Interviewer: This site on a histidine phosphatase family protein mixes greasy leucines and valines with acidic side chains. How does a nanobody cover the first kind without stranding the second, which need water or hydrogen bonds?

The target is: MLRHCGAVARTSAQDGEADRPLTAAGRVQAGLLADILAAYGPAAVLSSPSLRCMETVDPYCRRAGVAVEVVPALSEEGHAEQPGAAAELIKVLVADGTPVIVCTHRPVLPGLLAAVGRDAQPGRDHGELLLPGEFVALHVADGRVAAADRHAPYPTGG

The starting nanobody is: QVQLVESGGGLVQAGDSLRVSCAGSGFLFIIYQMGWFRQAPGKEREFVASINIFGRTDYADSVRGRFTISRDNAESMMYLQMNSLKPEDTAVYYCAARSYSLDSRPRPGEVDYWGQGTQVTVSS

Modelled complex:
């Protein structure tokens, strides 16, 4: 589970919330992130339709030669409309076992982590937030989460 | 590249059975609601059946009890078993895929990907 990299502020001249792009620092993070994600082996890529999520996964997708799966339930807007939809989707993915990268937003992440990560990691705080460009790698065996690793975002230098 | 490829259409007699198939590629099949639509000459494309990512099915009233939709996620295949066919079932049958977002009957405008269609003709 990956939170998009750093994006421009909502008060920017960009059109609409879905159109907020990554900052220059965020694009550097996305490029570095592609190397780490590739080290986990081949994976399908699911992303919110927002520009900031799409830009976060783009370097990985170009490197790996995979198309992104656009999933509206992973957007802030889709989550607000149907709050349980993304959590139910992640349960299907864990039960299936197909390796996937899931890129989404801060408000969506707690439900996803609760659906899969809490039961595999006793004593972990609920609602712990990922920073932009941070991800949690979930290791799935026999349709269940067996382990989790948290990856801090790469420093962008300076 | 996303592709939905239908097969198994043909000419049959009223009362016969026919099974059409849809092979999906270029997308993560397991996260899509899959469905069948059909279009008879001079008519609008109409819903036939759907199956969601959890395996729950929905059928148009005109086919309920005669048609059975199924999916094989491991092979990225969807099927429509059509029993007790009638001349009124004559149409081009289209495979449809909609990304997961709603637990409702898909409308044509909500479909993300369409197949090219397979002709089913039922003679009297």
């Amino acid at each position: 589970m990956l939170r998009h990299c750093g994006a421009v502020a909502r008060t920017s001249a960009q059109d609409g919330e879905a159109d907020r792009p990554l900052t220059a620092a965020g694009r550097v993070q996305a490029g570095l992130l592609a190397d780490i994600l590739a080290a986990y082996g081949p994976a399908a890529v699911l992303s919110s339709p927002s520009l900031r999520c799409m830009e976060t996964v783009d370097p990985y997708c170009r490197r790996a030669g995979v198309a992104v799966e656009v999933v509206p339930a992973l957007s802030e807007e889709g989550h607000a409309e149907q709050p349980g939809a993304a959590a139910e989707l992640i349960k299907v993915l864990v039960a299936d076992g197909t390796p996937v990268i899931v890129c989404t937003h801060r408000p969506v992440l707690p439900g996803l982590l609760a659906a899969v990560g809490r039961d595999a990691q006793p004593g972990r705080d609920h609602g712990e937030l990922l920073l932009p460009g941070e991800f949690v790698a979930l290791h799935v065996a026999d349709g269940r989460v067996a382990a989790a690793d948290r990856h801090a975002p790469y420093p962008t230098g300076g | 590249q996303v592709q939905l490829v239908e097969s198994g259409g043909g000419l049959v007699q009223a009362g016969d059975s026919l099974r059409v198939s849809c092979a999906g590629s270029g997308f993560l099949f397991i996260i899509y609601q899959m469905g069948w639509f059909r279009q008879a000459p001079g008519k609008e494309r109409e819903f036939v059946a759907s199956i969601n990512i959890f395996g729950r099915t929905d059928y148009a009233d005109s086919v309920r009890g005669r048609f059975t939709i199924s999916r094989d996620n491991a092979e990225s295949m969807m099927y429509l078993q059509m029993n007790s066919l009638k001349p009124e079932d004559t149409a081009v049958y289209y495979c449809a895929a909609r990304s997961y977002s709603l637990d409702s009957r898909p409308r044509p405008g909500e479909v993300d990907y369409w197949g090219q269609g397979t002709q089913v003709t039922v003679s009297s």

Designer: All structures and binding effects here come from a computer model's assessment of the interface, and none is measured. Numbering runs sequentially along each chain, not by an antibody scheme. Initially, the binder's CDR1 loop meets target E69 through L28 and Y32, while I30 and I31 lie against target leucines. In CDR2, I53 and F54 rest on the target helix around V92. In CDR3, Y100 touches target A85 and L89.

Interviewer: What does Q33->L in CDR1 do?

Designer: The modelled interface improves, and this variant becomes the template, the design that further replacements build on. Neither side chain touches the target consistently, so contacts do not explain the gain.

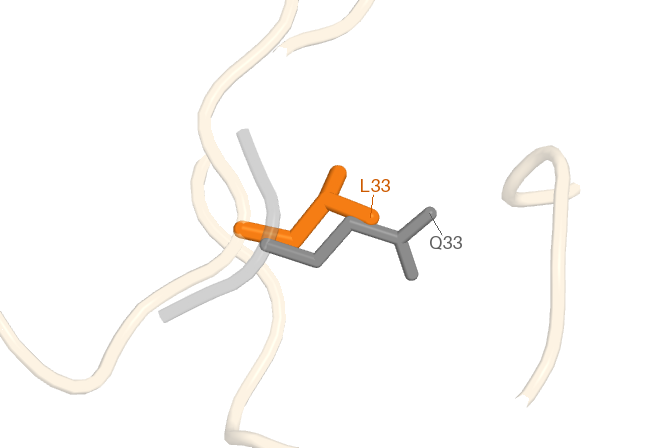
Q33->L is shown with the old side chain gray and the new orange; target residues, blue in close-ups, are too distant to appear. Only one of the repeated predictions is pictured each time, with dashes for its possible hydrogen bonds; some don't hold up in repeat predictions, and the text doesn't count them.

Interviewer: And S99->L in CDR3?

Designer: It is predicted to be neutral, so the template keeps serine. Leucine reaches target V71, where serine has no lasting partner. Other hydrophobic contacts appear too, but some packing on target E69 and binder Y100's hydrogen bond to the target A85 backbone disappear. The gains and losses may cancel.

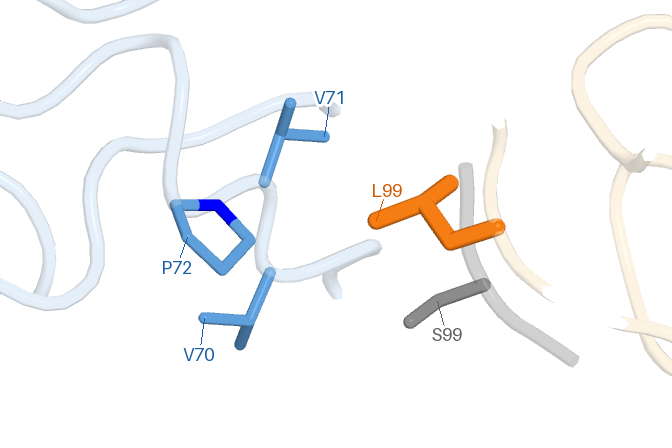
S99->L is shown beside target V70, V71 and P72.

Interviewer: What about I53->Y in CDR2?

Designer: The modelled interaction gets much weaker, and isoleucine stays. It only grazes target L89 and V92, whereas tyrosine presses against both, plus E88, and hydrogen-bonds to the backbone of A85 and L89. Meanwhile, binder Y100 loses its own bond to A85 and its packing on L89. The new ring may be competing with Y100 for this stretch of helix.

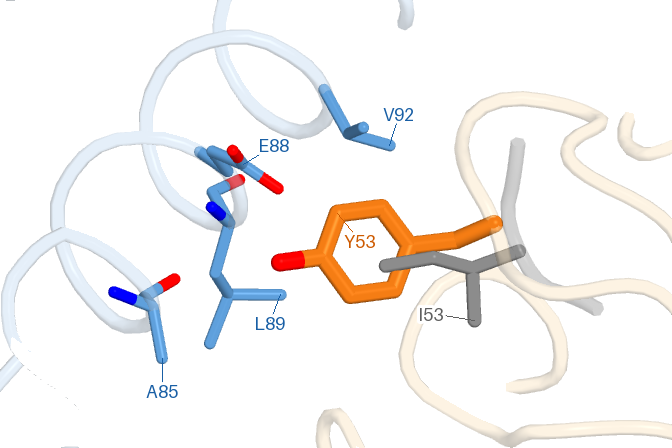
I53->Y is shown with target A85, E88, L89 and V92.

Interviewer: And its neighbour, F54->Y?

Designer: That variant is a poorer predicted binder and is set aside. Both rings lie against target E88 and V92, so the contacts offer no clear cause. The added hydroxyl might give up water without finding a partner.

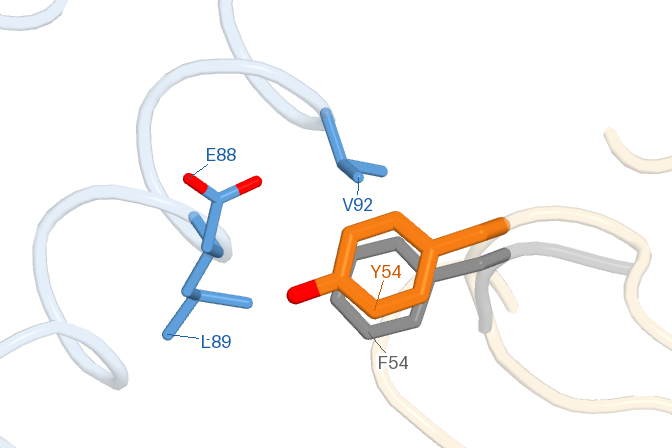
F54->Y is shown with target E88, L89 and V92.

Interviewer: How do L28->N and I30->V in CDR1 fare with Y100->W in CDR3?

Designer: The modelled interface deteriorates sharply, and none is kept. In the template, L28 touches target A44 and E69, I30 touches target L93 and D96, and Y100 covers target A73, A85 and L89. The variant cannot be placed reliably, so its contacts are unknown and no single replacement takes the blame.

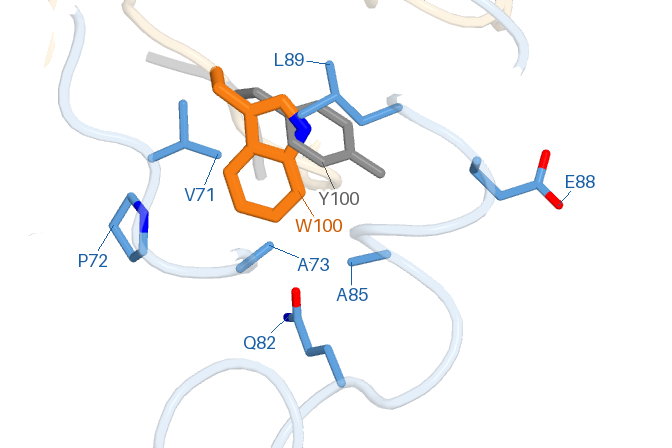
Y100->W is shown with target residues including A73, A85, E88 and L89.

Interviewer: What about F27->T in CDR1, with I53->Y and F54->L?

Designer: This variant is far inferior by the score and is dropped. It removes one ring that brushes target E69 and another that covers target E88 and V92, and its binding geometry is uncertain. I53->Y alone already does badly on this template, so the other two cannot be judged.

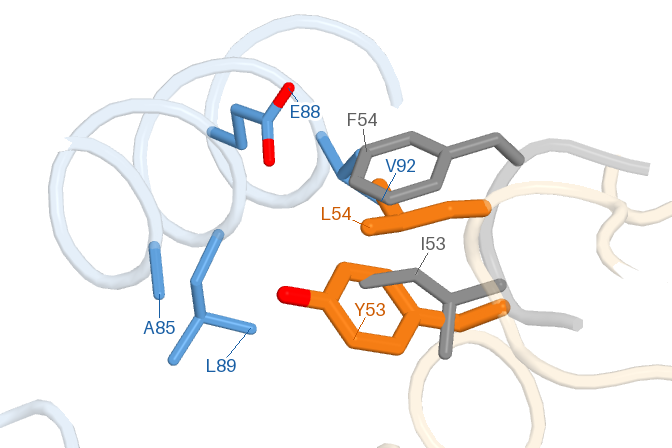
I53->Y and F54->L are shown with target A85, E88, L89 and V92.

Interviewer: And Y100->L by itself?

Designer: It is predicted to be strongly deleterious, so tyrosine remains. No dependable arrangement emerges for the variant. Leucine is hydrophobic, but it lacks both the broad ring that covers target A73, A85 and L89 and the hydroxyl available for hydrogen bonding. Either could matter.

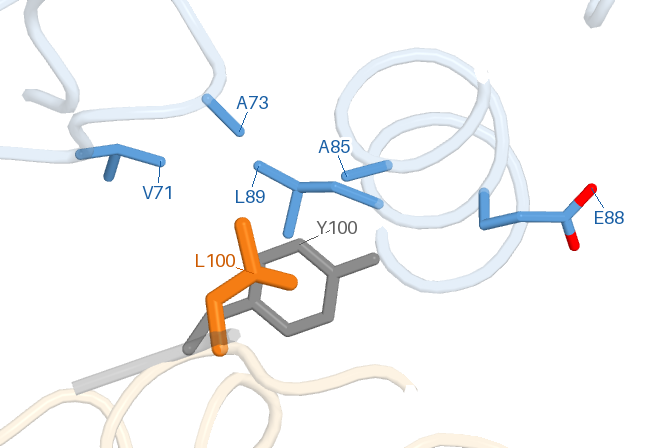
Y100->L is shown with target V71, A73, A85, E88 and L89.

Interviewer: What happens with L28->I?

Designer: The modelled interaction gets far weaker, and the template stands. Leucine fits against target A44 and E69 while its backbone hydrogen-bonds to E69. With isoleucine, the binder's position is unresolved. The two are isomers, so shape is the likely issue: branching next to the backbone may disturb that fit.

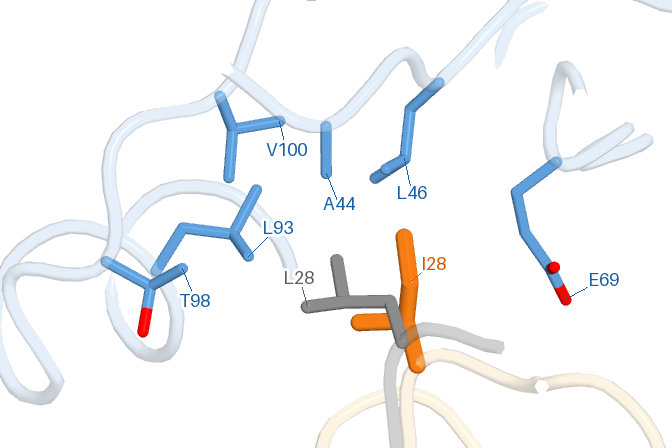
L28->I is shown with target residues including A44, L46 and E69.

Interviewer: How about R56->N in CDR2, with S99->L and P108->E in CDR3?

Designer: This is a better predicted binder, and all three enter the template. L99 reaches target V71, while positions 56 and 108 have no persistent target contact before or after. Binder I31 and I53 gain packing on target L93 and L89 respectively, and Y100 trades target A85 for E88. Since S99->L alone is neutral, one or both companions probably contribute, perhaps through loop shape.

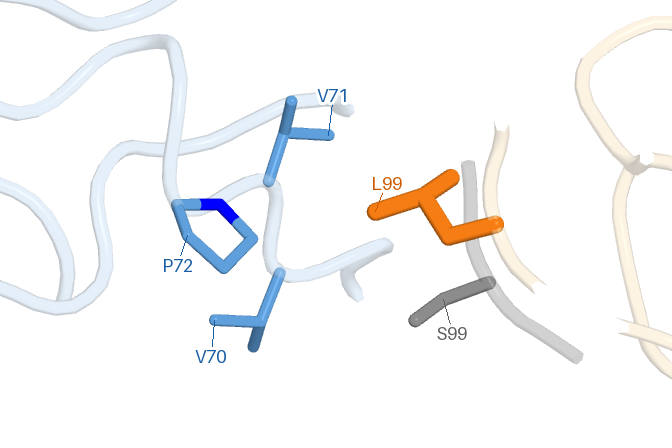
S99->L is shown in this combination with target V70, V71 and P72.

Interviewer: What comes of F27->I, L99->Y and Y100->P?

Designer: The modelled interface deteriorates greatly, and they are discarded. The template's F27 skims target E69, L99 meets target V71, and Y100 meets target E88 and L89. The new contacts cannot be trusted. Proline removes an aromatic ring and constrains the backbone, but its effect is not isolated.

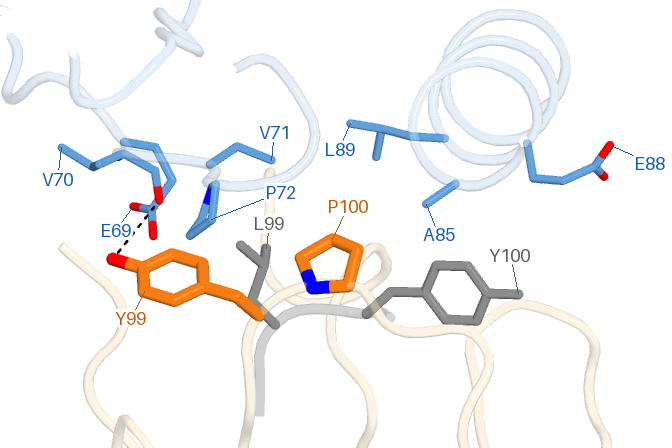
L99->Y and Y100->P are shown with target residues including V71, E88 and L89.

Interviewer: And L28->N, I53->V and Y100->W together?

Designer: They give a much poorer predicted binder, so nothing carries forward. The leucine against target E69 turns polar, the isoleucine against target L89 and V92 shrinks, and the ring against target E88 grows. Without a reliable placement, any of these could be responsible.

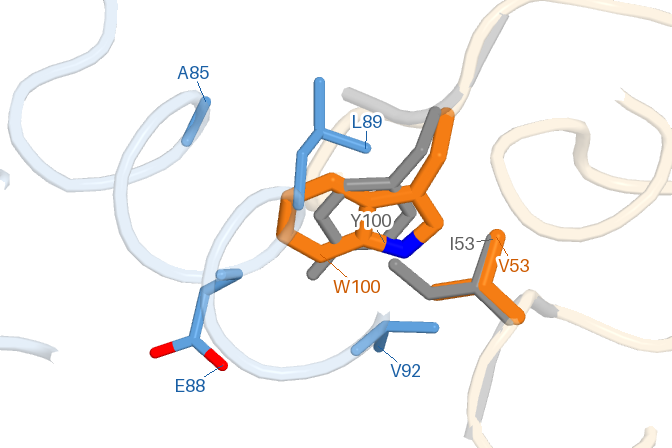
Y100->W and I53->V are laid onto the earlier design's pose, beside target A85, E88, L89 and V92.

Interviewer: What does S101->T in CDR3 do?

Designer: The modelled interaction is essentially unchanged, and serine stays. Both residues make only glancing contact with target Q82, so the extra methyl group seems to find little to do.

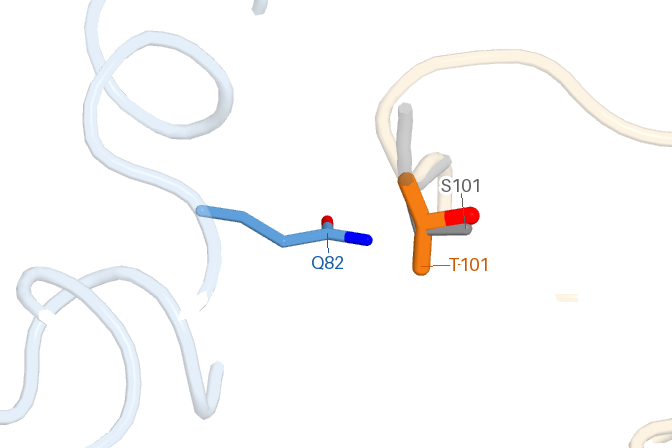
S101->T is shown beside target Q82.

Interviewer: And Y32->W in CDR1?

Designer: By the score it is far inferior, and tyrosine is retained. Tryptophan still hydrogen-bonds to target E69, but neither it nor binder L28 now packs against that residue. Keeping a donor is apparently insufficient if the larger ring spoils the surrounding fit.

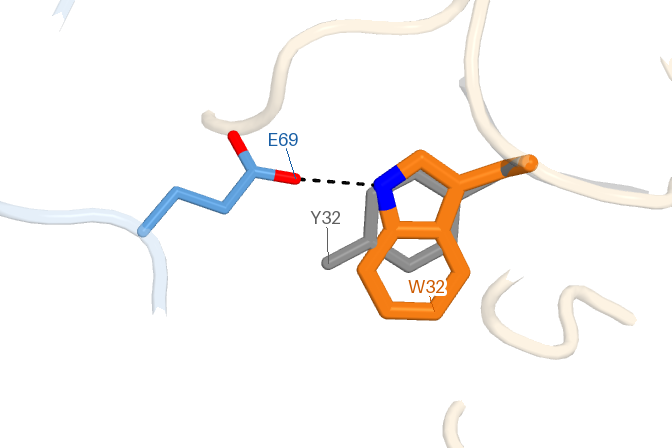
Y32->W is shown beside target E69.

Interviewer: What does I53->Y do on the current template?

Designer: Here it is predicted to be beneficial, and it is adopted. Isoleucine touches target L89 and V92, while tyrosine now lies along V92 and D96 and hydrogen-bonds to D96, an acid well suited to a hydroxyl donor. Binder F54 gains target A95, although I31, F54 and Y100 each lose some packing. In the earlier single replacement, this tyrosine reaches toward target A85 instead. The changes at binder positions 56, 99 and 108 presumably allow the different fit.

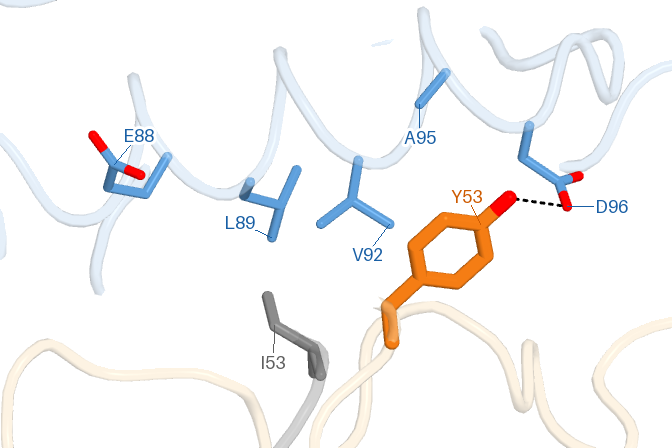
I53->Y is shown with target E88, L89, V92, A95 and D96.

Interviewer: And L28->H?

Designer: The modelled interaction gets weaker, so leucine stays. Histidine preserves the backbone hydrogen bond to target E69 but loses the packing on A44 and E69. A flat, more polar ring seems to fill this spot less well.

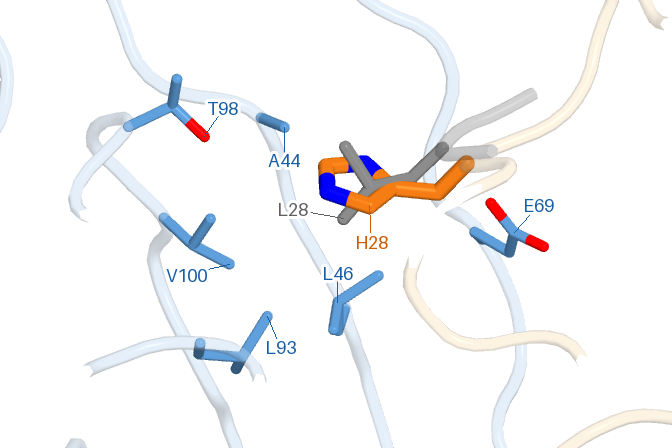
L28->H is shown with target residues including A44, L46 and E69.

Interviewer: Which design comes out best overall?

Designer: The one carrying Q33->L, I53->Y, R56->N, S99->L and P108->E. It is a far better predicted binder than the start, with a confidently modelled interface.

Its sequence is: QVQLVESGGGLVQAGDSLRVSCAGSGFLFIIYLMGWFRQAPGKEREFVASINYFGNTDYADSVRGRFTISRDNAESMMYLQMNSLKPEDTAVYYCAARLYSLDSRPREGEVDYWGQGTQVTVSS

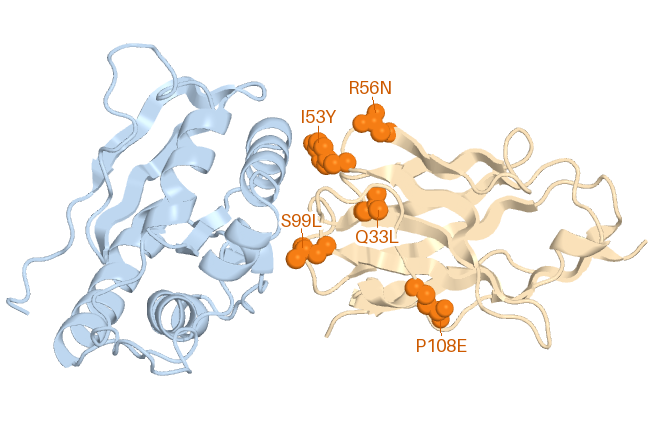
The final complex is shown with the target pale blue, the binder pale orange and the side chains that differ from the start as orange spheres.

Interviewer: So what does this target want from a binder?

Designer: The predictions favor closely fitted hydrophobic side chains, with hydrogen-bond donors facing the acids. Around target E69, they favor leucine at binder position 28 and tyrosine at 32, while the aliphatic I30 and I31 cover target V92, L46 and L89. Along the target helix, they favor phenylalanine at binder 54, tyrosine at 100, and tyrosine at 53 when it can reach target D96. Binder L99 covers target V71, and binder L102 and D103 hydrogen-bond to target Q82, though no variant tests those last two positions.

The predictions disfavor isoleucine or histidine at binder 28, tryptophan at 32, tyrosine at 54 and leucine at 100. Even similar side chains are not interchangeable here, and position 53 shows that a replacement's predicted value can depend on the rest of the binder.